Mutating a minibinder against a flavodoxin

The target was a flavodoxin from Gammaproteobacteria, a member of a family of small electron-carrying proteins. Its site combined a threonine-rich loop and the adjoining helix with exposed aromatic side chains and many acidic ones.

Target sequence: MALRIGLFYGSTTCFTEIAAEKIQAQFADGEVELFNIKDVPLQQAEDFDVIIFGLSTWDFGEIQEDWESHWSDIAELELNNKVVALFGMGDQVGYTDWFQDALGMLHDELAANPGTQGCVRIGFWPNQGYDFAASKALTAGDEFFVGLALDEDSQYELSEARIQQWCAQLKEELASV

Starting binder, 76 residues: MLELLDRMDPSHPAYAAARELVRELERQGRPLTRREIKEIADLVDAIRRESPDRPEDLLREFFMEVKRAAGGRNIF

The two are predicted to dock like this:
């Protein structure tokens, strides 16, 4: 039985949406369904076996506005025993003390809520090839981001390769769950 | 911003509205607000979604100018 994969993203200036489309393109046609959370309730994620969440960090560690609007809804999600992966957009040069902070905050929120703390987390991404001062999205010991970290400001030329590699990693992780 | 917008799909129905908004925003001479960024992004996104060519580099240049006009805010 094929897993249903739903990708839910918030995007203001289209680059998170473009990243979502590039992620979708790494899978077979129709395998990943895309949802902009400005258009759908976050609870629609409960209809999927695998959920990918994507968001950008704005300014000094701020959450993208559509995610901010839905933030209180995260506490009501029922995603336990489902597979969840995250990706984020940030600017490691211009906002070096807050790189991917929204990604980290989403990770922490999922870990804190009873309906989501039991989800199976995949897609942790090596903290390699970046140059930033601080991030809320790092695991203990700073070896990994809690999801894919993309930078369309200062490292846009790396995004396609990072997405390709991350999606290959996700496919291997999914085969092992 | 206007020059880059004119290089997008001028035949798209949203182009006239996007062009008028960009002219107004450039005329104001103050940093863009988050609401103004969203308004222009929504119109440009409509053009992008219906373009047969996905001119990602042009879109990046455009939103780099929006970022500059917004005082360097992280908007990507």
């Amino acid at each position: 039985m094929a897993l249903r994969i739903g990708l839910f993203y918030g995007s203001t200036t289209c680059f998170t949406e473009i990243a979502a489309e590039k992620i979708q393109a790494q899978f077979a046609d129709g395998e990943v369904e895309l949802f902009n959370i400005k258009d759908v309730p976050l609870q629609q994620a409960e209809d999927f076996d695998v959920i990918i969440f994507g968001l950008s960090t704005w300014d000094f560690g701020e959450i993208q506005e559509d995610w901010e609007s839905h933030w209180s809804d995260i506490a009501e999600l029922e995603l336990n025993n489902k597979v969840v992966a995250l990706f984020g957009m940030g600017d490691q040069v211009g906002y070096t003390d807050w790189f991917q902070d929204a990604l980290g905050m989403l990770h922490d929120e999922l870990a804190a809520n009873p309906g989501t703390q039991g989800c199976v987390r995949i897609g942790f991404w090596p903290n390699q090839g970046y140059d930033f001062a601080a991030s809320k999205a790092l695991t203990a010991g700073d070896e990994f981001f809690v999801g894919l970290a993309l930078d369309e400001d200062s490292q846009y030329e790396l995004s396609e390769a990072r997405i390709q590699q991350w999606c290959a990693q996700l496919k291997e992780e999914l085969a092992s769950v | 911003m206007l020059e880059l917008l004119d290089r997008m799909d001028p035949s798209h129905p949203a182009y006239a509205a996007a062009r008028e908004l960009v002219r107004e925003l450039e005329r104001q001479g103050r940093p863009l607000t988050r609401r103004e960024i969203k308004e222009i992004a929504d119109l440009v996104d409509a053009i992008r979604r219906e373009s047969p060519d996905r001119p990602e580099d042009l879109l990046r240049e455009f939103f780099m100018e929006v970022k500059r006009a917004a005082g360097g805010r992280n908007i990507f």

The binder met this site with its third and fourth helices and its C-terminal loop. Each variant was compared with the parent, meaning the best design up to that point. All structures and outcomes here were computed predictions, not laboratory measurements.

The first variant changed phenylalanine 63 to asparagine in the binder's fourth helix, where the ring had rested against target Thr13 and Phe15. The predicted consequence for complex formation was a loss. Asn63 still touched Phe15 and hydrogen-bonded to the Thr13 backbone, but a small amide probably could not replace the ring's broad nonpolar surface.

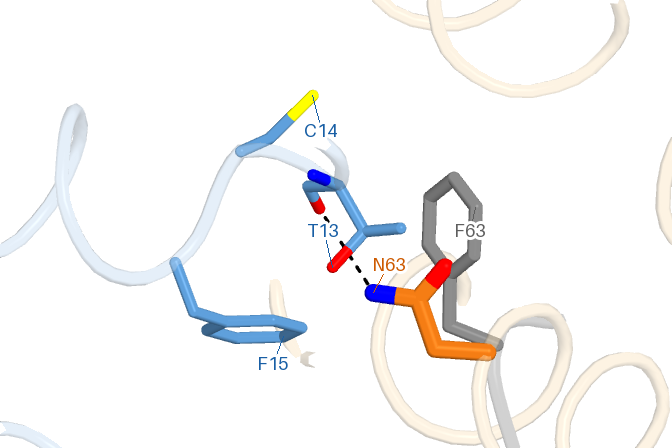
Phenylalanine 63 to asparagine, with the old side chain in gray, the new one in orange, and target Thr13, Cys14 and Phe15 in blue. Only one of the repeated predictions is pictured each time, with dashes for its possible hydrogen bonds; a bond that most other predictions lack is treated as absent in the text.

The next variant combined arginine 48 to tyrosine, phenylalanine 63 to tyrosine and arginine 73 to glycine. In the third helix, Arg48 had touched target Cys14 and Ile18 and formed salt bridges with Glu17 and Glu21. Phe63 had covered Thr13 and Phe15, and the loop residue Arg73 had paired with Asp59. The mutations boosted predicted affinity, and this variant became the parent. Tyr48 lay against Ile18, Tyr63 kept the old ring's contacts, and the Gly73 backbone hydrogen-bonded to Tyr95. No single mutation could be credited.

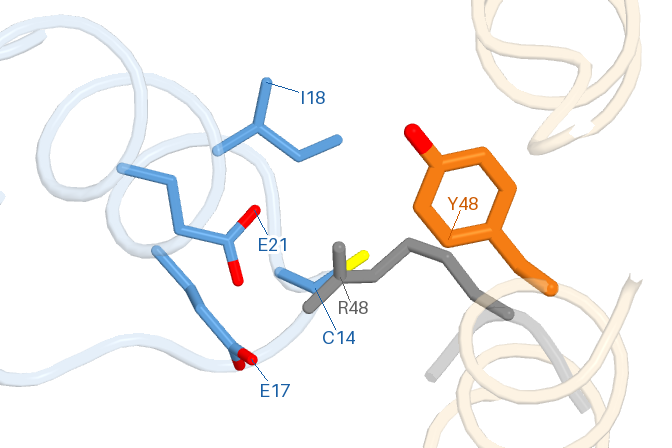
Arginine 48 to tyrosine, with target Cys14, Glu17, Ile18 and Glu21.

At the binder's C-terminus came phenylalanine 76 to methionine, replacing a ring that touched target Phe15, Glu152 and Asp153. This variant roughly matched the parent in predicted binding and was not kept. Met76 reached the same residues, suggesting that a flexible nonpolar chain could stand in for the ring.

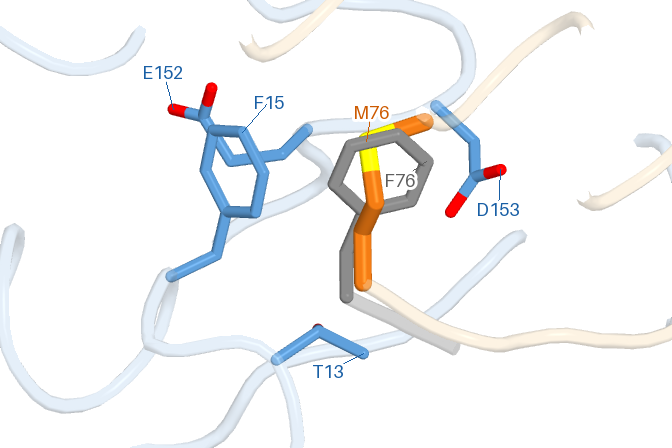
Phenylalanine 76 to methionine, with target Thr13, Phe15, Glu152 and Asp153.

Arginine 60 to tryptophan altered a fourth-helix residue that lay along target Phe15 and Tyr156 and formed a salt bridge with Glu152. It rendered the binder more potent in the prediction and was carried forward. Trp60 met both aromatic residues and hydrogen-bonded to the Glu152 backbone, while binder Glu56 and Asp57 gained hydrogen bonds to Tyr156. A broad ring with a hydrogen-bond donor apparently suited this patch better than a charge.

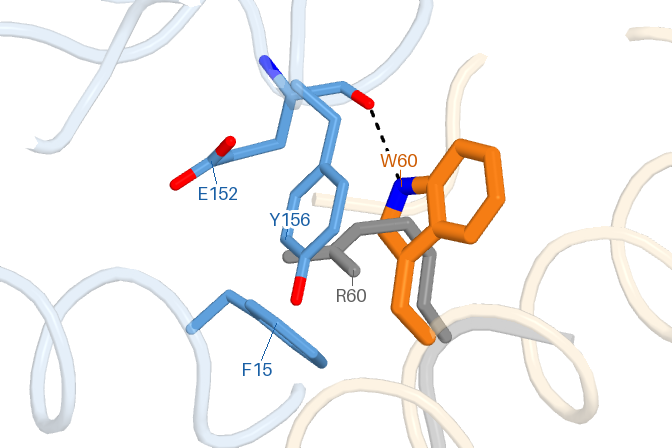
Arginine 60 to tryptophan, with target Phe15, Glu152 and Tyr156.

Tyrosine 48 to aspartate, aspartate 57 to phenylalanine and tryptophan 60 to phenylalanine came together. Tyr48 had touched target Cys14 and Ile18, Asp57 had hydrogen-bonded to Tyr156, and Trp60 had contacted Phe15, Tyr156 and Glu152. According to the model, the combination likely diminished binding severely. The binder could not be placed reliably on the target, so there were no new contacts to interpret or to assign blame by.

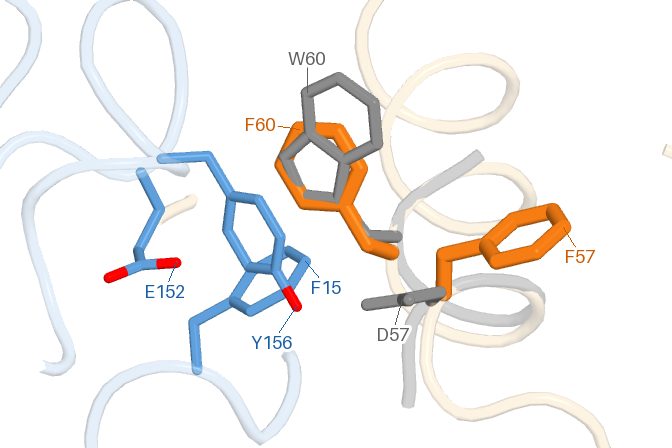
Tryptophan 60 to phenylalanine and aspartate 57 to phenylalanine, with target Phe15, Glu152 and Tyr156.

Methionine 64 to glutamine changed a fourth-helix residue that only grazed target Asp153. The computed result was a loss of binding. Gln64 brushed Glu152 and Asp153, and binder Glu56 lost contact with Phe15. Such faint contacts at position 64 offered little explanation.

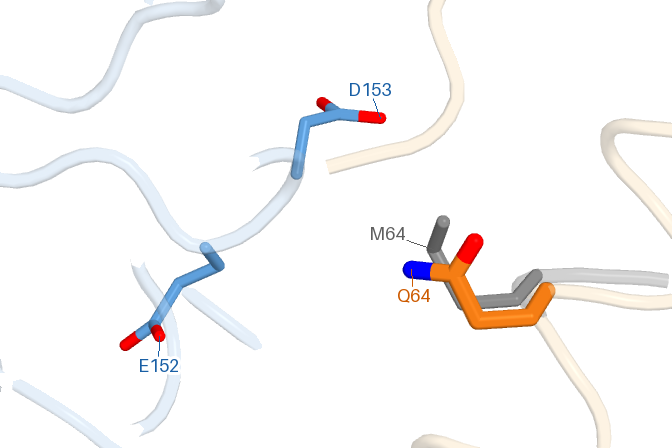
Methionine 64 to glutamine, with target Glu152 and Asp153.

One turn along the helix, lysine 67 to arginine replaced a side chain that formed salt bridges with target Asp91 and Asp153. The mutation compromised predicted affinity. Arg67 kept both bridges and pressed against Asp153, while binder Glu56 again left Phe15. Preserving the charge was not enough, perhaps because the bulkier group fitted less well.

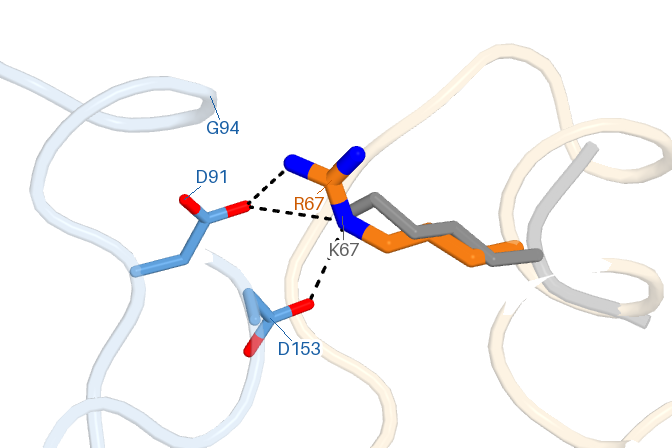
Lysine 67 to arginine, with target Asp91, Gly94 and Asp153.

Arginine 49 to histidine changed the third-helix residue paired with target Glu17. This variant was predicted to underperform the parent by a wide margin. His49 hydrogen-bonded to Glu17, but the salt bridge was gone and binder Asp45 now sat near that glutamate. A mostly neutral histidine probably could not offset the neighboring negative charges.

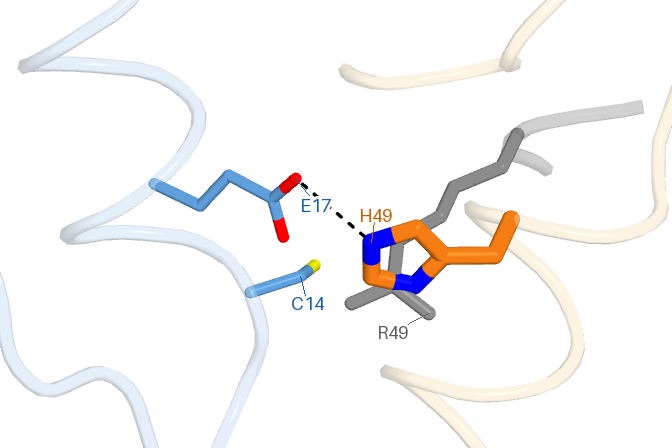
Arginine 49 to histidine, with target Cys14 and Glu17.

Glycine 73 to arginine restored the original loop residue, at a spot where glycine made only glancing contact with target Tyr95 and Asp153. It made the binder more potent in the model, and this variant became the parent. Arg73 regained its salt bridge with Asp59, a likely source of the gain, and binder Met64 settled against Asp153. The earlier triple mutation had therefore probably gained from one or both tyrosines, despite the glycine.

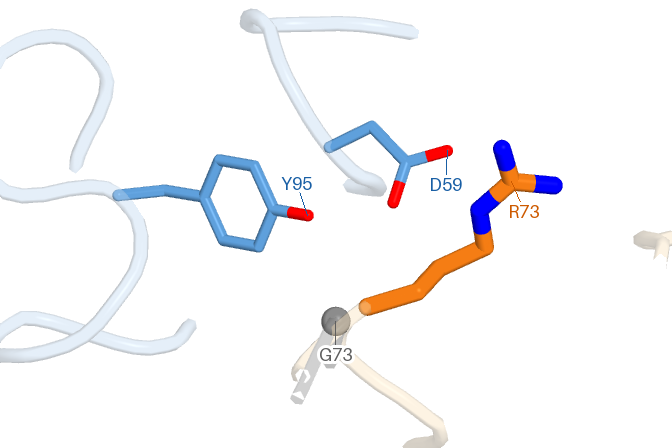
Glycine 73 to arginine, with target Asp59 and Tyr95.

Methionine 64 to asparagine revisited a side chain now resting on target Asp153. The model indicated that this likely weakened binding. Asn64 hardly reached Asp153, and binder Ile75 lost its close fit against Thr13. Since glutamine had also fared worse, methionine's nonpolar character may have mattered here.

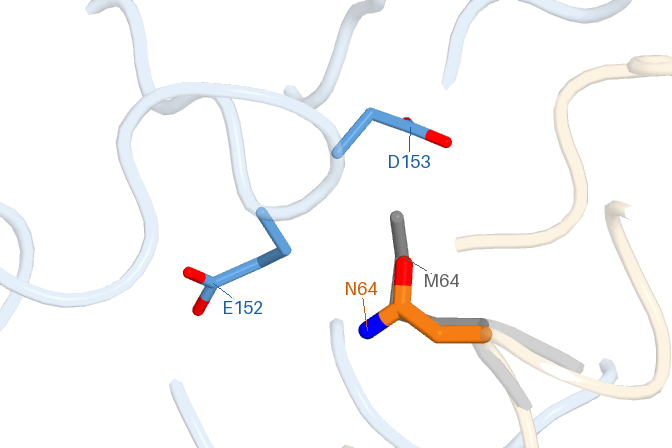
Methionine 64 to asparagine, with target Glu152 and Asp153.

Glutamate 56 to methionine altered a fourth-helix residue that lay against target Phe15, Ile18 and Tyr156, paired with Lys22 and hydrogen-bonded to Tyr156. For complex formation, the prediction was a loss. Met56 touched all these residues but could form neither the salt bridge nor the hydrogen bond, which probably accounted for the decline.

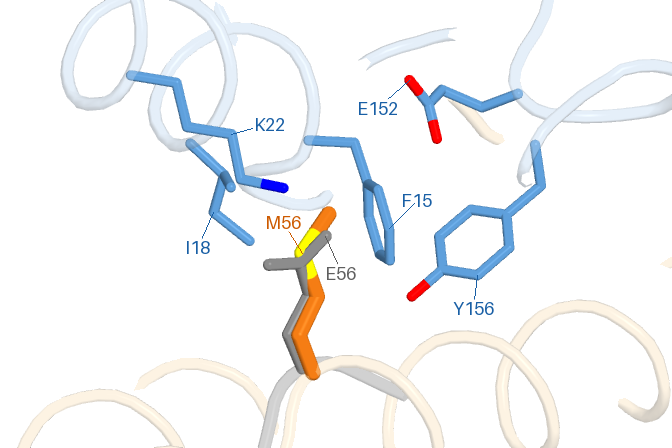
Glutamate 56 to methionine, with target Phe15, Ile18, Lys22, Glu152 and Tyr156.

Another variant joined arginine 34 to methionine, lysine 38 to tyrosine and tryptophan 60 to tyrosine. In the third helix, Arg34 had touched target Trp58 and paired with Asp59, and Lys38 had paired with Glu65. Trp60 had occupied the aromatic patch. Together the mutations lowered predicted affinity. Met34 stayed on Trp58, Tyr38 touched Thr12 and hydrogen-bonded to Glu65, and Tyr60 kept tryptophan's partners. The lost salt bridges were a plausible cause, though no mutation was isolated.

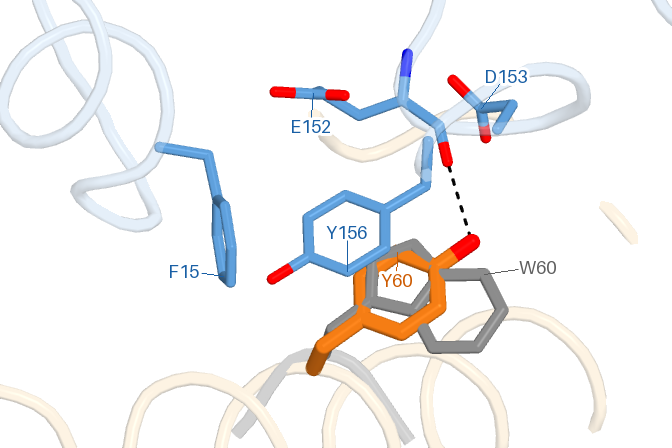
Tryptophan 60 to tyrosine, with target Phe15, Glu152, Asp153 and Tyr156.

Tyrosine 63 to aspartate replaced the ring covering target Thr13 and Phe15. This variant fell far behind the parent in predicted binding. Asp63 touched only Phe15. As with asparagine, the ring's surface was lost, and placing a negative charge against an aromatic residue on an acidic target probably added to the cost.

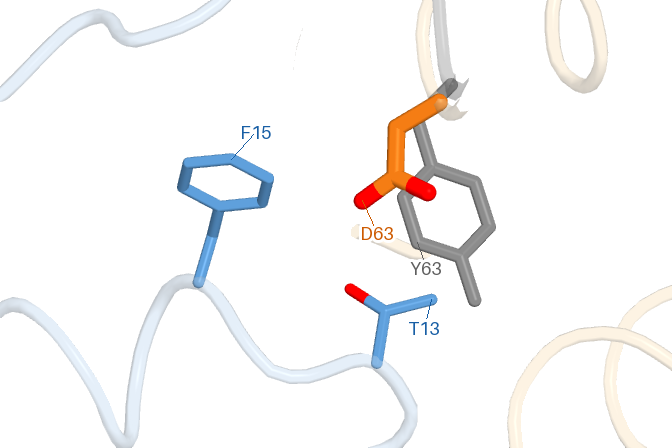
Tyrosine 63 to aspartate, with target Thr13 and Phe15.

Aspartate 57 to glycine, tryptophan 60 to methionine and arginine 73 to tryptophan were tried together. The old residues had bonded to target Tyr156, the Glu152 backbone and Asp59, respectively. The combination left the binder much less potent in the prediction. Gly57 made no lasting contact, Met60 touched Phe15 and Tyr156 without the hydrogen bond, and Trp73 only skimmed Asp59 and Tyr95. Any of these losses could have contributed.

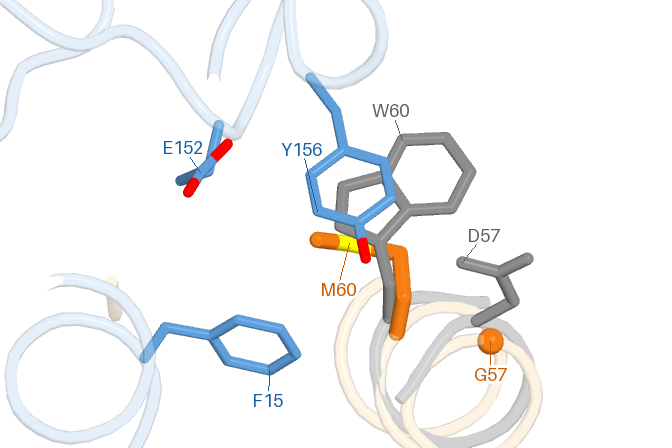
Tryptophan 60 to methionine and aspartate 57 to glycine, with target Phe15, Glu152 and Tyr156.

Phenylalanine 76 to glutamate again replaced the terminal ring beside target Phe15, Glu152 and Asp153. By the model's account, it likely reduced binding. Glu76 left Glu152 and Asp153 and hydrogen-bonded extensively with the stretch from Ser11 to Thr16. Burying a charge is costly, and these bonds apparently did not make up for the nonpolar contact that phenylalanine or methionine had provided.

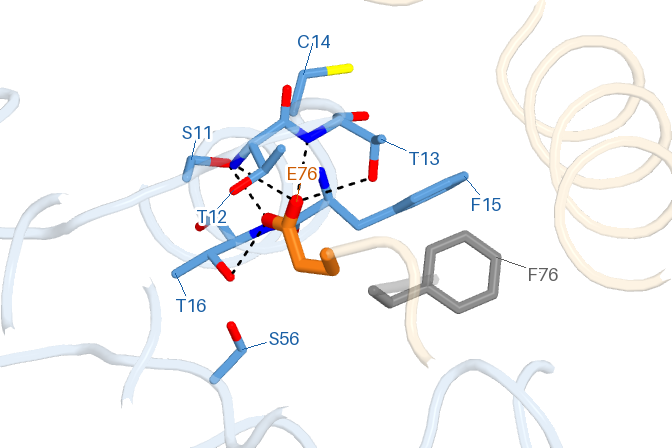
Phenylalanine 76 to glutamate, with target Ser11 through Thr16 and Ser56.

Next door, isoleucine 75 to glutamate changed a residue that nestled against target Thr13 and bonded to it through the backbone. The predicted consequence was a large loss. Glu75 made only a faint contact, the hydrogen bond disappeared, and binder Ala41 also left Thr13. The branched nonpolar side chain had probably helped seat the binder's loop.

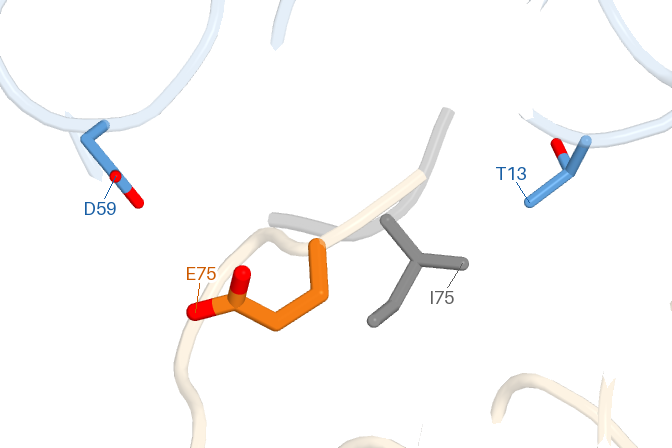
Isoleucine 75 to glutamate, with target Thr13 and Asp59.

Alanine 46 to aspartate and isoleucine 47 to leucine were combined with tyrosine 63 to methionine. The first two residues, in the third helix, had no persistent target contact, whereas Tyr63 covered target Thr13 and Phe15. The mutations sharply reduced predicted affinity. Asp46 and Leu47 stayed clear of the target, and Met63 kept the ring's partners. Their contacts did not explain the drop, which could have reflected the missing ring or a disturbed helix.

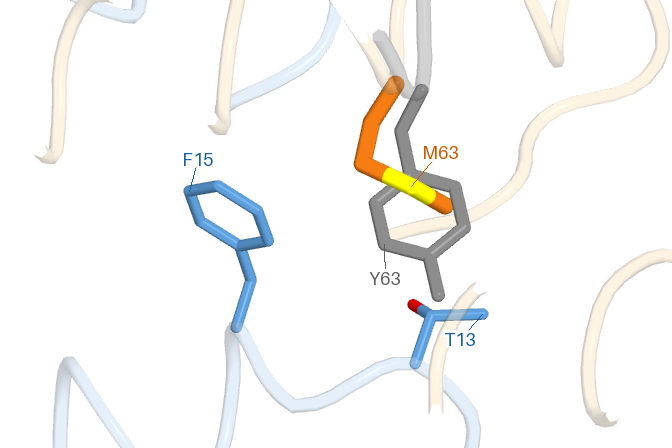
Tyrosine 63 to methionine, with target Thr13 and Phe15.

The best design overall carried arginine 48 to tyrosine, arginine 60 to tryptophan and phenylalanine 63 to tyrosine, with Arg73 restored. It was predicted to bind far better than the starting binder, with a confidently modelled interface.

Final sequence: MLELLDRMDPSHPAYAAARELVRELERQGRPLTRREIKEIADLVDAIYRESPDRPEDLLWEFYMEVKRAAGGRNIF

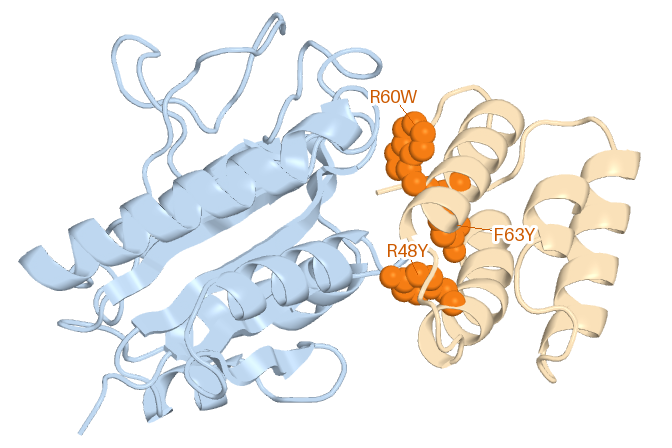
The final complex, with the target in pale blue, the binder in pale orange and the side chains that differ from the start as orange spheres.

For this target, the predictions favored aromatic and nonpolar contact around target Thr13 and Phe15: tryptophan at binder position 60, an aromatic ring at 63, isoleucine at 75, and phenylalanine or methionine at 76. They also preferred methionine to an amide at 64. Tyr48 sat against target Ile18, although its contribution was never isolated.

Around that center, the predictions favored matched charges, with binder Arg49 facing target Glu17, Glu56 facing Lys22, Lys67 facing Asp91 and Asp153, and Arg73 facing Asp59. The salt bridges of binder Arg34 and Lys38 also seemed worth keeping, on weaker evidence. The changes to avoid were acidic residues at 63, 75 or 76, neutral replacements at 49, 56 or 73, arginine at 67, and trading the nonpolar contact at 63 or 76 for extra hydrogen bonds.